Researcher: The target is a VapC9 PIN-like domain-containing protein from the Asgard group: MVTVQIILDTNIPVLAIEGNFHLHEELERLISQKHEIVFLSACLREMDIIETKGRKLSRAIQLARKILEQIKIIEYDPPDITNVDDIILSYAKKHRPNCVVVTNDKGLKRKLRKEMIPVIFVKTLDHFELIGSID

The starting nanobody, numbered sequentially: QVQLVESGGGLVRTGGSLRLSCAASGSDYFSSGRKWYRQAPGLQREWIATIFFLGGELYASSVEGRFTGSRENEETVYLYLNNLEPEDTAVYYCEVRDFDTFESYWGQGTQVTVSS

Predicted complex (target, then binder):
Amino acid sequence: MVTVQIILDTNIPVLAIEGNFHLHEELERLISQKHEIVFLSACLREMDIIETKGRKLSRAIQLARKILEQIKIIEYDPPDITNVDDIILSYAKKHRPNCVVVTNDKGLKRKLRKEMIPVIFVKTLDHFELIGSID
Amino acid sequence: QVQLVESGGGLVRTGGSLRLSCAASGSDYFSSGRKWYRQAPGLQREWIATIFFLGGELYASSVEGRFTGSRENEETVYLYLNNLEPEDTAVYYCEVRDFDTFESYWGQGTQVTVSS
């Protein structure tokens, strides 16, 4: 039995707080298969950078880190890829068809859908929706 | 203690453009993203856009493709209104929610009037 990887974009933990919904409960509603929620090391490094840019940004990142305490961190540093969106895409392609990416970034969503990778996104501020299918 | 000020409204012709601004200030509030609403006379307030704190945007179908949001900094966001139609005539409101208290704050609104 293959575990589906639910791959979070960098800002999703903060976005869940903005929408005042529980991240795990919403993902379990959409993904009935055995799954695990993962966050890539490149996204953590992006959070580190954001945290240095202002007091309110730092506070938002601190809240996001609390959410991430219960989420598996994946060390994934492909050579020759520095853009975080492309790192996410690279990781997702390696786990196809047993993955889904959570993002509201239109560019990343388009790249993922071109590769037939399912995408979860916030549609109406208080819940996620899924586009695409998991095997 | 959070103060929200919308500005940039006005009278424009059909097909015109405006830039709305939403500035939030105050000590000790912990700002989330910004939500834009509008309300025409006699109608209910309608959500039209969200500009997330760390990036990304959502738009209501009625304005998608015509309205574009952006964040200037932690305190200020803009909403660019393009290809305006008479049906866009409304008072435009901005909302911010405090991450710590989940309380919502609103400004007094800015009037947009689109003439034919």
């Amino acid at each position: 039995m293959v575990t589906v990887q639910i791959i979070l974009d960098t800002n999703i933990p903060v976005l869940a707080i903005e929408g005042n919904f529980h991240l795990h409960e919403e993902l379990e509603r959409l993904i009935s298969q055995k799954h695990e929620i993962v966050f890539l090391s490149a996204c953590l490094r992006e959070m580190d950078i954001i945290e240095t840019k202002g007091r309110k940004l730092s506070r938002a990142i601190q809240l996001a880190r609390k959410i991430l305490e219960q989420i598996k961190i994946i060390e994934y540093d492909p050579p020759d890829i520095t853009n975080v969106d492309d790192i996410i895409l690279s990781y997702a392609k390696k786990h196809r068809p047993n993955c889904v990416v959570v993002t509201n970034d239109k560019g990343l969503k388009r790249k993922l859908r071109k590769e037939m990778i399912p995408v979860i996104f916030v549609k109406t501020l208080d819940h996620f929706e899924l586009i695409g299918s998991i095997d | 203690q959070v103060q929200l000020v919308e500005s940039g409204g006005g009278l424009v012709r059909t097909g015109g453009s405006l830039r709305l601004s939403c500035a939030a200030s105050g000590s000790d509030y912990f700002s989330s993203g910004r939500k834009w609403y509008r309300q025409a006379p006699g109608l209910q307030r309608e959500w039209i856009a969200t500009i997330f704190f760390l990036g990304g945007e959502l738009y209501a179908s009625s304005v998608e493709g015509r309205f574009t949001g952006s964040r200037e900094n932690e305190e200020t966001v803009y909403l660019y209104l393009n290809n305006l139609e008479p049906e866009d005539t409304a008072v435009y409101y901005c909302e911010v929610r405090d991450f710590d208290t989940f309380e919502s704050y609103w400004g007094q609104g800015t009037q947009v009037t689109v003439s034919s």

Modeller: Every structure and change in binding here is a prediction, not a measurement.

Researcher: Does the F53E/R97N/D100W variant bind less or more avidly than the starting design?

Modeller: Far less avidly, by prediction. Originally, the binder's Phe53 in CDR2 lies against the target's Lys56, Leu57 and Ala60, its Asp100 forms a salt bridge with target Arg59, and its Arg97 is peripheral. The variant cannot be placed reliably, so no single swap takes the blame. The start remains our template, the best design so far.

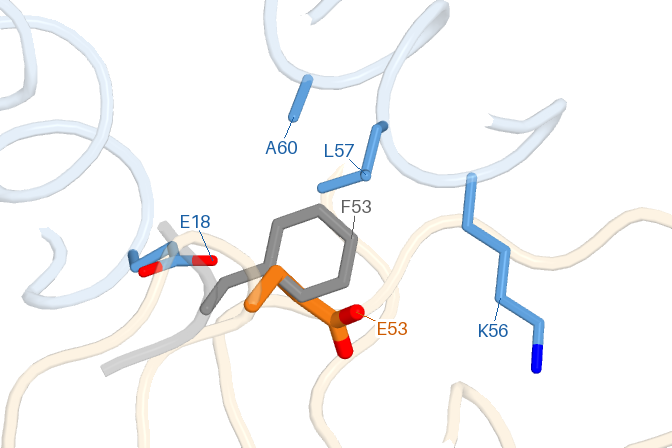
F53E near target Glu18, Lys56, Leu57 and Ala60, with the old side chain gray, the new one orange and target residues blue. Throughout, dashed lines are the polar contacts of just the one model drawn; the text goes by what most predictions agree on, which may be fewer bonds.

Researcher: Would ordering G56Q give me a better binder?

Modeller: No, an equivalent one is predicted. Glutamine gives this CDR2 position new contacts with the target's Asn11 and Leu15, but they bring no evident gain, so the template stays.

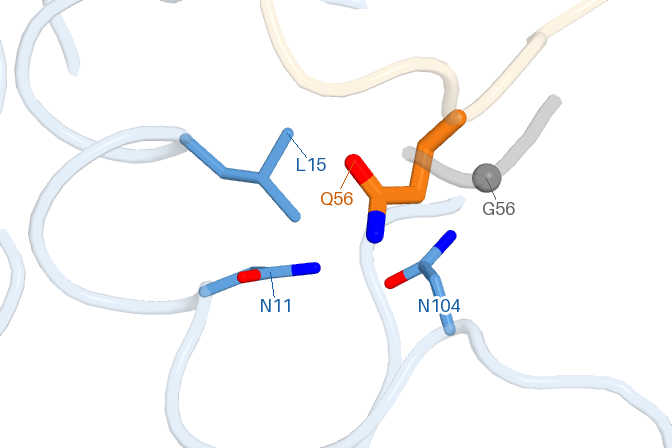
G56Q with target Asn11, Leu15 and Asn104.

Researcher: Would K35T outcompete the template?

Modeller: Plausibly not; they look evenly matched in the model. The binder's Lys35 reaches target Leu125, while the shorter threonine makes no lasting contact. That touch seems dispensable, though we keep lysine.

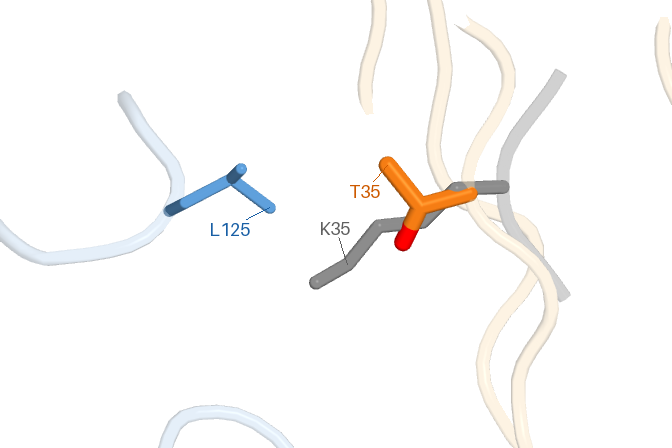
K35T with target Leu125.

Researcher: Should I expect S31P/F53L/G56Q to boost binding?

Modeller: Yes, a boost is predicted, and this becomes the template. In CDR1, Pro31 rests against target Lys56, which serine only grazes. The binder's Leu53 keeps the backbone hydrogen bond to target Glu18 and the contact with Leu57, while its Gln56 hydrogen-bonds to target Asn11 and meets Asn104. Since G56Q alone is neutral, the gain probably needs one or both of the other swaps. Proline might help by stiffening the loop.

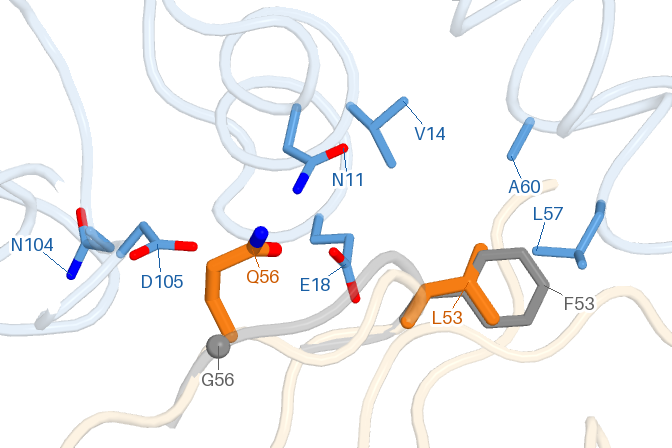
F53L/G56Q with target Asn11, Val14, Glu18, Leu57, Ala60, Asn104 and Asp105.

Researcher: Does F30Y/G33V/E57R bind less or more avidly than this template?

Modeller: Less avidly, the model says, so we drop it. The binder's Tyr30 meets target Lys56 and Arg59 just as phenylalanine does. Its Val33 keeps the backbone bond to target Glu18 and adds side-chain contact, and its position 57 stays off the interface. These contacts don't explain the decline.

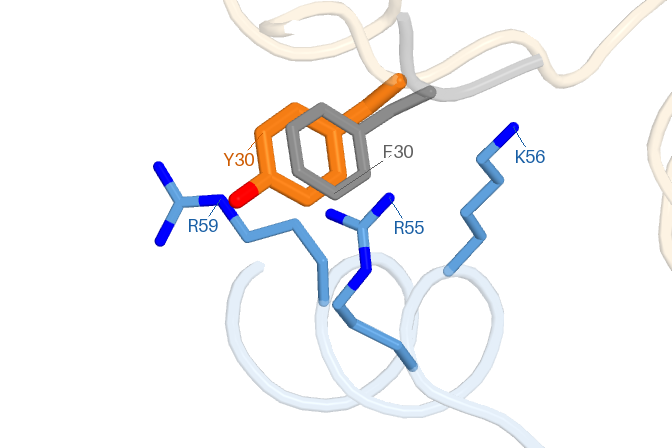
F30Y with target Arg55, Lys56 and Arg59.

Researcher: Would ordering F30W/S32K/L53I get me a better binder?

Modeller: No, a worse one is predicted. The binder's Trp30 loses phenylalanine's contact with target Arg59. Its Lys32 only brushes target Glu18, despite their opposite charges, whereas serine sits against it. Ile53 retains leucine's contacts. Either CDR1 swap could be costly, but neither is isolated.

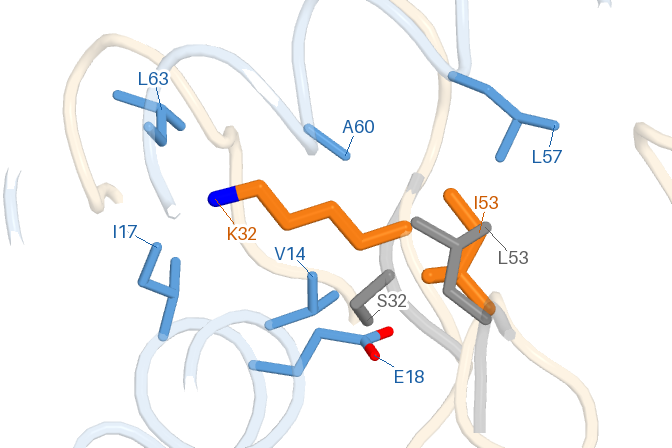
L53I/S32K with target Val14, Ile17, Glu18, Leu57, Ala60 and Leu63.

Researcher: Would L54P outcompete the template?

Modeller: No, it would plausibly lose, going by the prediction. The binder's Leu54 nestles against the target's Asn11, Val14 and Ile50, and proline gives up all three. This largely hydrophobic patch seems to need a longer nonpolar side chain, and proline may also distort CDR2.

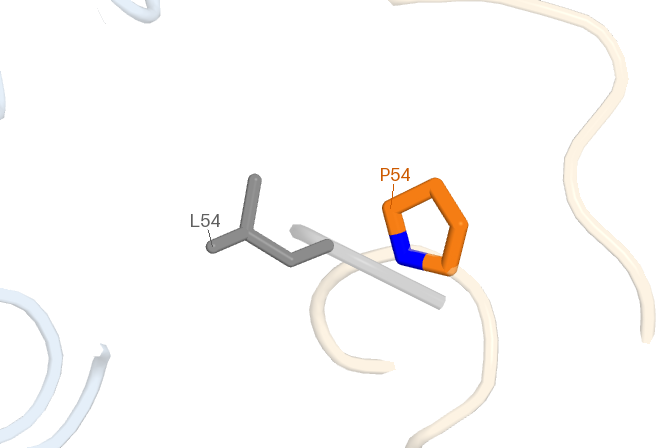
L54P, with the old binder laid onto the new pose and no target residue close enough to draw.

Researcher: Should I expect a boost from Y29S/F52G/L54P?

Modeller: No, expect a steep decline; the model finds no dependable way to dock it. Besides repeating the proline swap, it removes the binder's Phe52 ring, which covers target Leu15, Glu18 and Leu125. The binder's Tyr29 has little contact to lose. Stripping two hydrophobic CDR2 side chains is the likely trouble.

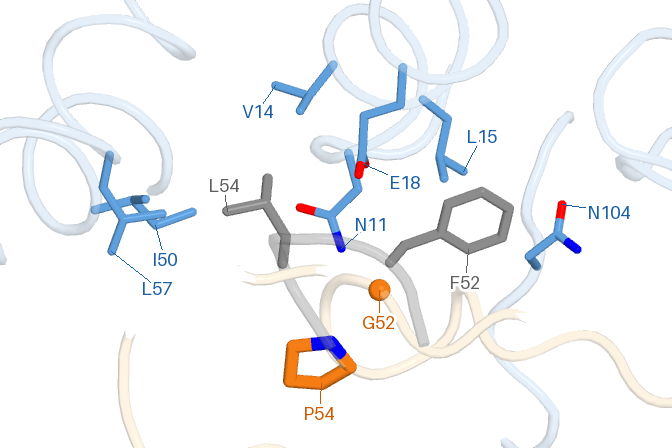
F52G/L54P, laid onto the earlier design's pose, with target Asn11, Val14, Leu15, Glu18, Ile50, Leu57 and Asn104.

Researcher: Is L53V/L54Q/L58M a less or more avid binder?

Modeller: Far less avid in the prediction, again without a trustworthy pose. In the template, these three leucines touch the target's Leu57, its Val14 patch and its Val122 to Thr124 strand, respectively. Polar glutamine seems ill suited to that patch, but the other swaps may contribute.

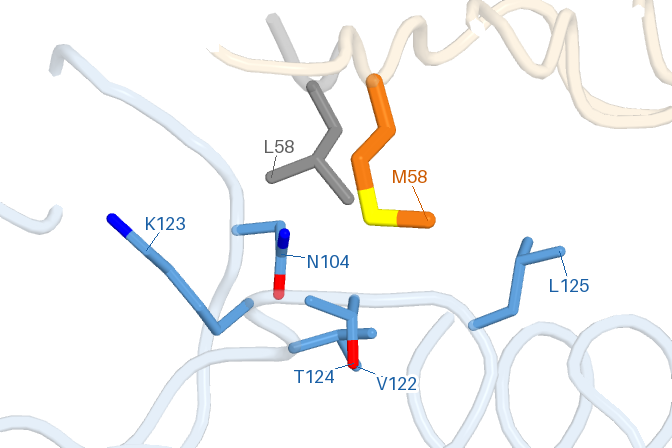
L58M with target Asn104, Val122, Lys123, Thr124 and Leu125.

Researcher: Would ordering L54I give me a better binder?

Modeller: Yes, a better one is predicted, and it becomes the template. Isoleucine keeps the target's Asn11 and Val14, trades Ile50 for Leu57, and gains a backbone hydrogen bond to Glu18, while the binder's Gly33 loses its own bond there. Branching closer to the backbone may fit this patch better while preserving its hydrophobic cover.

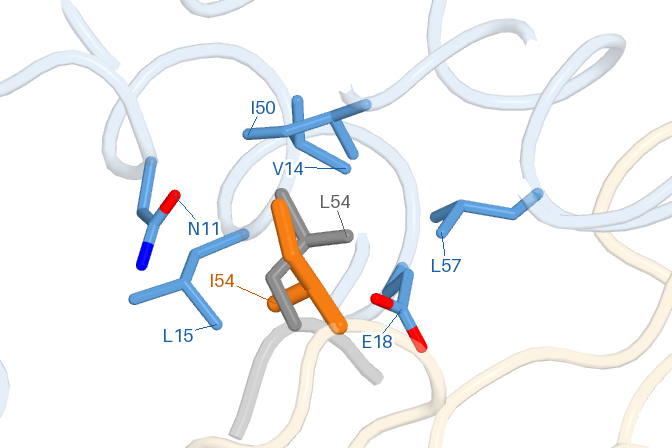
L54I with target Asn11, Val14, Leu15, Glu18, Ile50 and Leu57.

Researcher: Would S32G outcompete that template?

Modeller: Yes, the prediction suggests it would, so we carry it forward. The binder's Ser32 lies against target Glu18, which glycine scarcely reaches. No new contact explains the gain; perhaps glycine relieves crowding or lets CDR1 bend more comfortably.

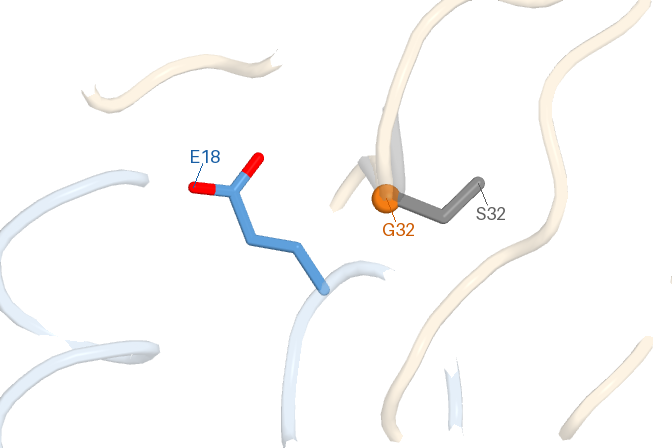
S32G with target Glu18.

Researcher: Should I expect Y29I/F52Y/F102Y to boost binding?

Modeller: No, a decline is expected. The binder's Ile29 gains a backbone hydrogen bond to target Lys56, and its Tyr102 meets target Asn20 as its Arg97 lets go. Its Tyr52 keeps target Leu15 and Glu18 but loses Phe21. The added hydroxyl may suit those partly nonpolar surroundings poorly, though this round can't separate the swaps.

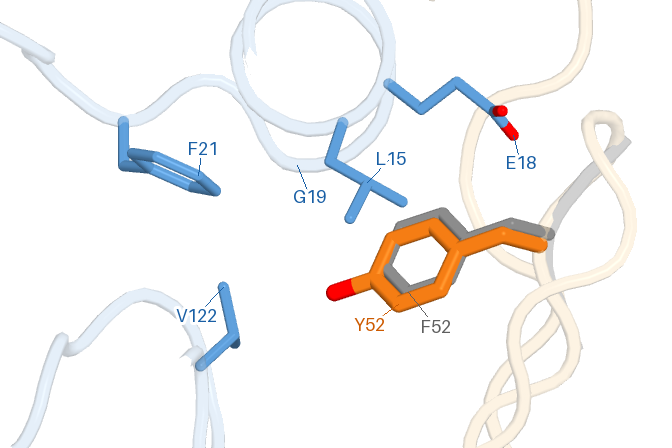
F52Y with target Leu15, Glu18, Gly19, Phe21 and Val122.

Researcher: Does F30W/L53N/D100S bind less or more avidly?

Modeller: Much less avidly, as modelled. The binder's Trp30 loses target Arg59 and only skims Lys56, and its Ser100 cannot form the Arg59 salt bridge. Its Asn53 adds a hydrogen bond to target Glu18 but abandons Lys56 and Leu57. The extra polar bond apparently cannot offset the combined losses.

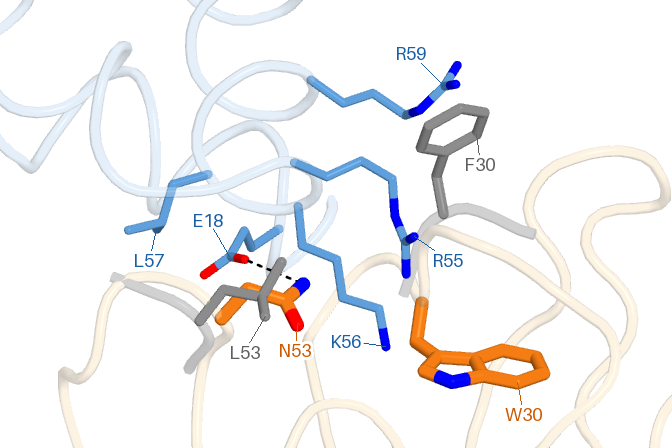
L53N/F30W with target Glu18, Arg55, Lys56, Leu57 and Arg59.

Researcher: Would I get a better binder by ordering G32H?

Modeller: No, a worse one, by prediction. Histidine adds contact with the target's Glu18 and Asn20, but the binder's Arg97 loses Asn20 and its Phe99 loses target Arg59 and Ala60. Bulk here seems to displace CDR3, consistent with glycine beating serine.

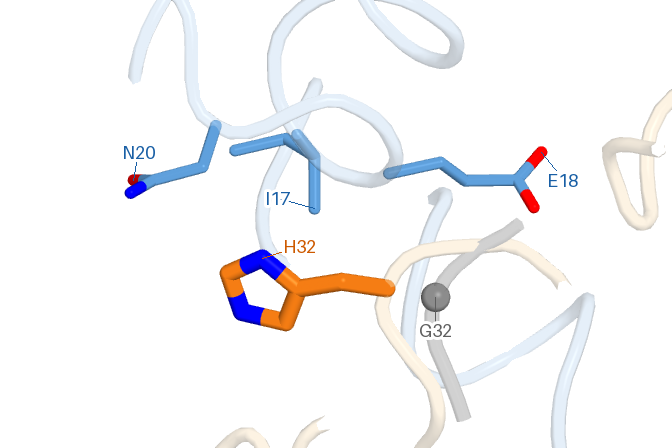
G32H with target Ile17, Glu18 and Asn20.

Researcher: Would D100H outcompete the template?

Modeller: Plausibly not; they are predicted to be evenly matched. Histidine forfeits the salt bridge to target Arg59, while the binder's Tyr29 gains a backbone hydrogen bond to that arginine. The bridge may be worth little, or the new bond may compensate. Aspartate stays.

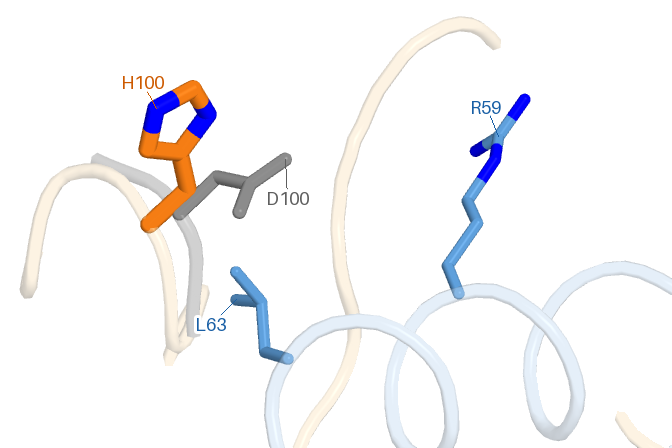
D100H with target Arg59 and Leu63.

Researcher: Should I expect a boost from G33A/R34L/F99I?

Modeller: Yes, the model makes a boost likely, and all three enter the template. The binder's Ala33 bonds backbone to backbone with target Glu18, as glycine does by this stage, and adds a methyl against it. Its position 34 stays out of contact. Its Ile99 meets the same target residues as phenylalanine: Ile17, Arg59, Ala60 and Leu63. A snugger fit is possible, but the credit can't be divided.

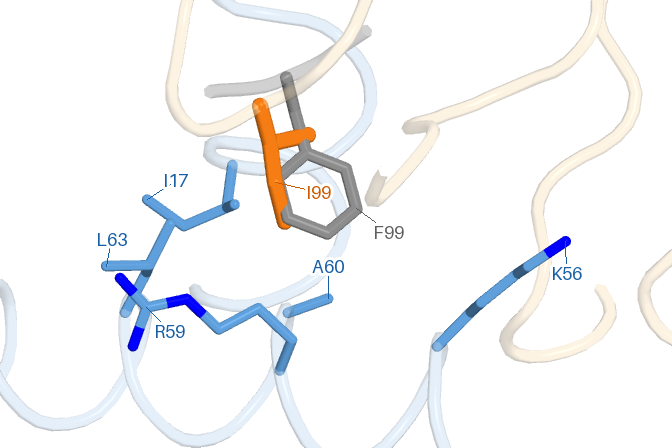
F99I with target Ile17, Lys56, Arg59, Ala60 and Leu63.

Researcher: Does I99N bind less or more avidly than the template?

Modeller: Less avidly, by prediction, so isoleucine stays. Asparagine hydrogen-bonds to the backbone of target Ile17 but surrenders the snug contacts with Ile17, Arg59, Ala60 and Leu63. One polar bond seems a poor exchange for covering this hydrophobic surface.

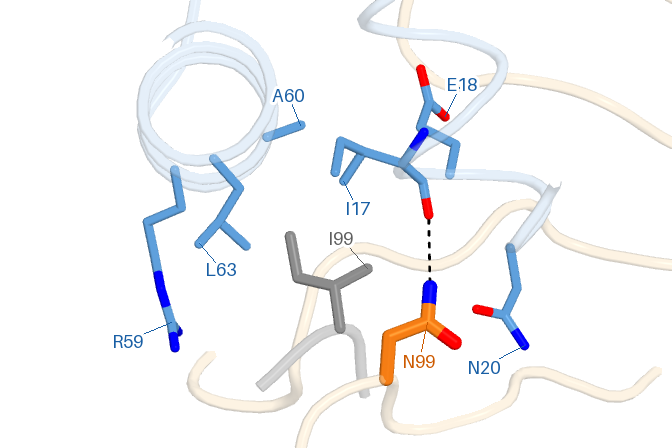
I99N with target Ile17, Glu18, Asn20, Arg59, Ala60 and Leu63.

Researcher: Which design is best overall?

Modeller: The one carrying S31P/S32G/G33A/R34L/F53L/L54I/G56Q/F99I. It is predicted to bind far better than the start, with a confidently modelled interface.

Its sequence is: QVQLVESGGGLVRTGGSLRLSCAASGSDYFPGALKWYRQAPGLQREWIATIFLIGQELYASSVEGRFTGSRENEETVYLYLNNLEPEDTAVYYCEVRDIDTFESYWGQGTQVTVSS

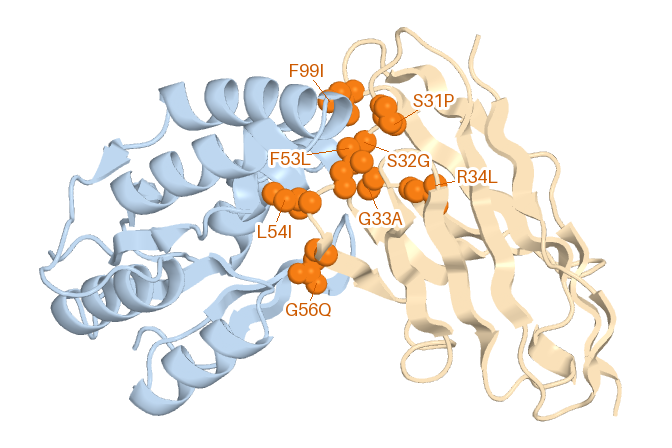
The whole final complex, with the target pale blue, the binder pale orange and side chains that differ from the start as orange spheres.

Researcher: What does this target want from a binder?

Modeller: The predictions favor hydrophobic side chains against its helices. Single swaps make the clearest case for binder Ile54 on the target's Val14 and Leu57, and binder Ile99 on its Ile17, Ala60 and Leu63. Combined swaps also support keeping the binder's Phe30 by target Arg59, Phe52 by Leu15, Leu53 by Leu57, and Leu58 along the Val122 strand.

Target Glu18 takes backbone hydrogen bonds from binder positions 33, 53 and 54, and nearby the predictions favor small binder residues, especially Gly32. The binder's Lys35 and Asp100 look replaceable. Avoid proline at binder position 54, bulk at 32, probably tryptophan at 30, and trading hydrophobic contact for a lone hydrogen bond at 99 or, less certainly, 53.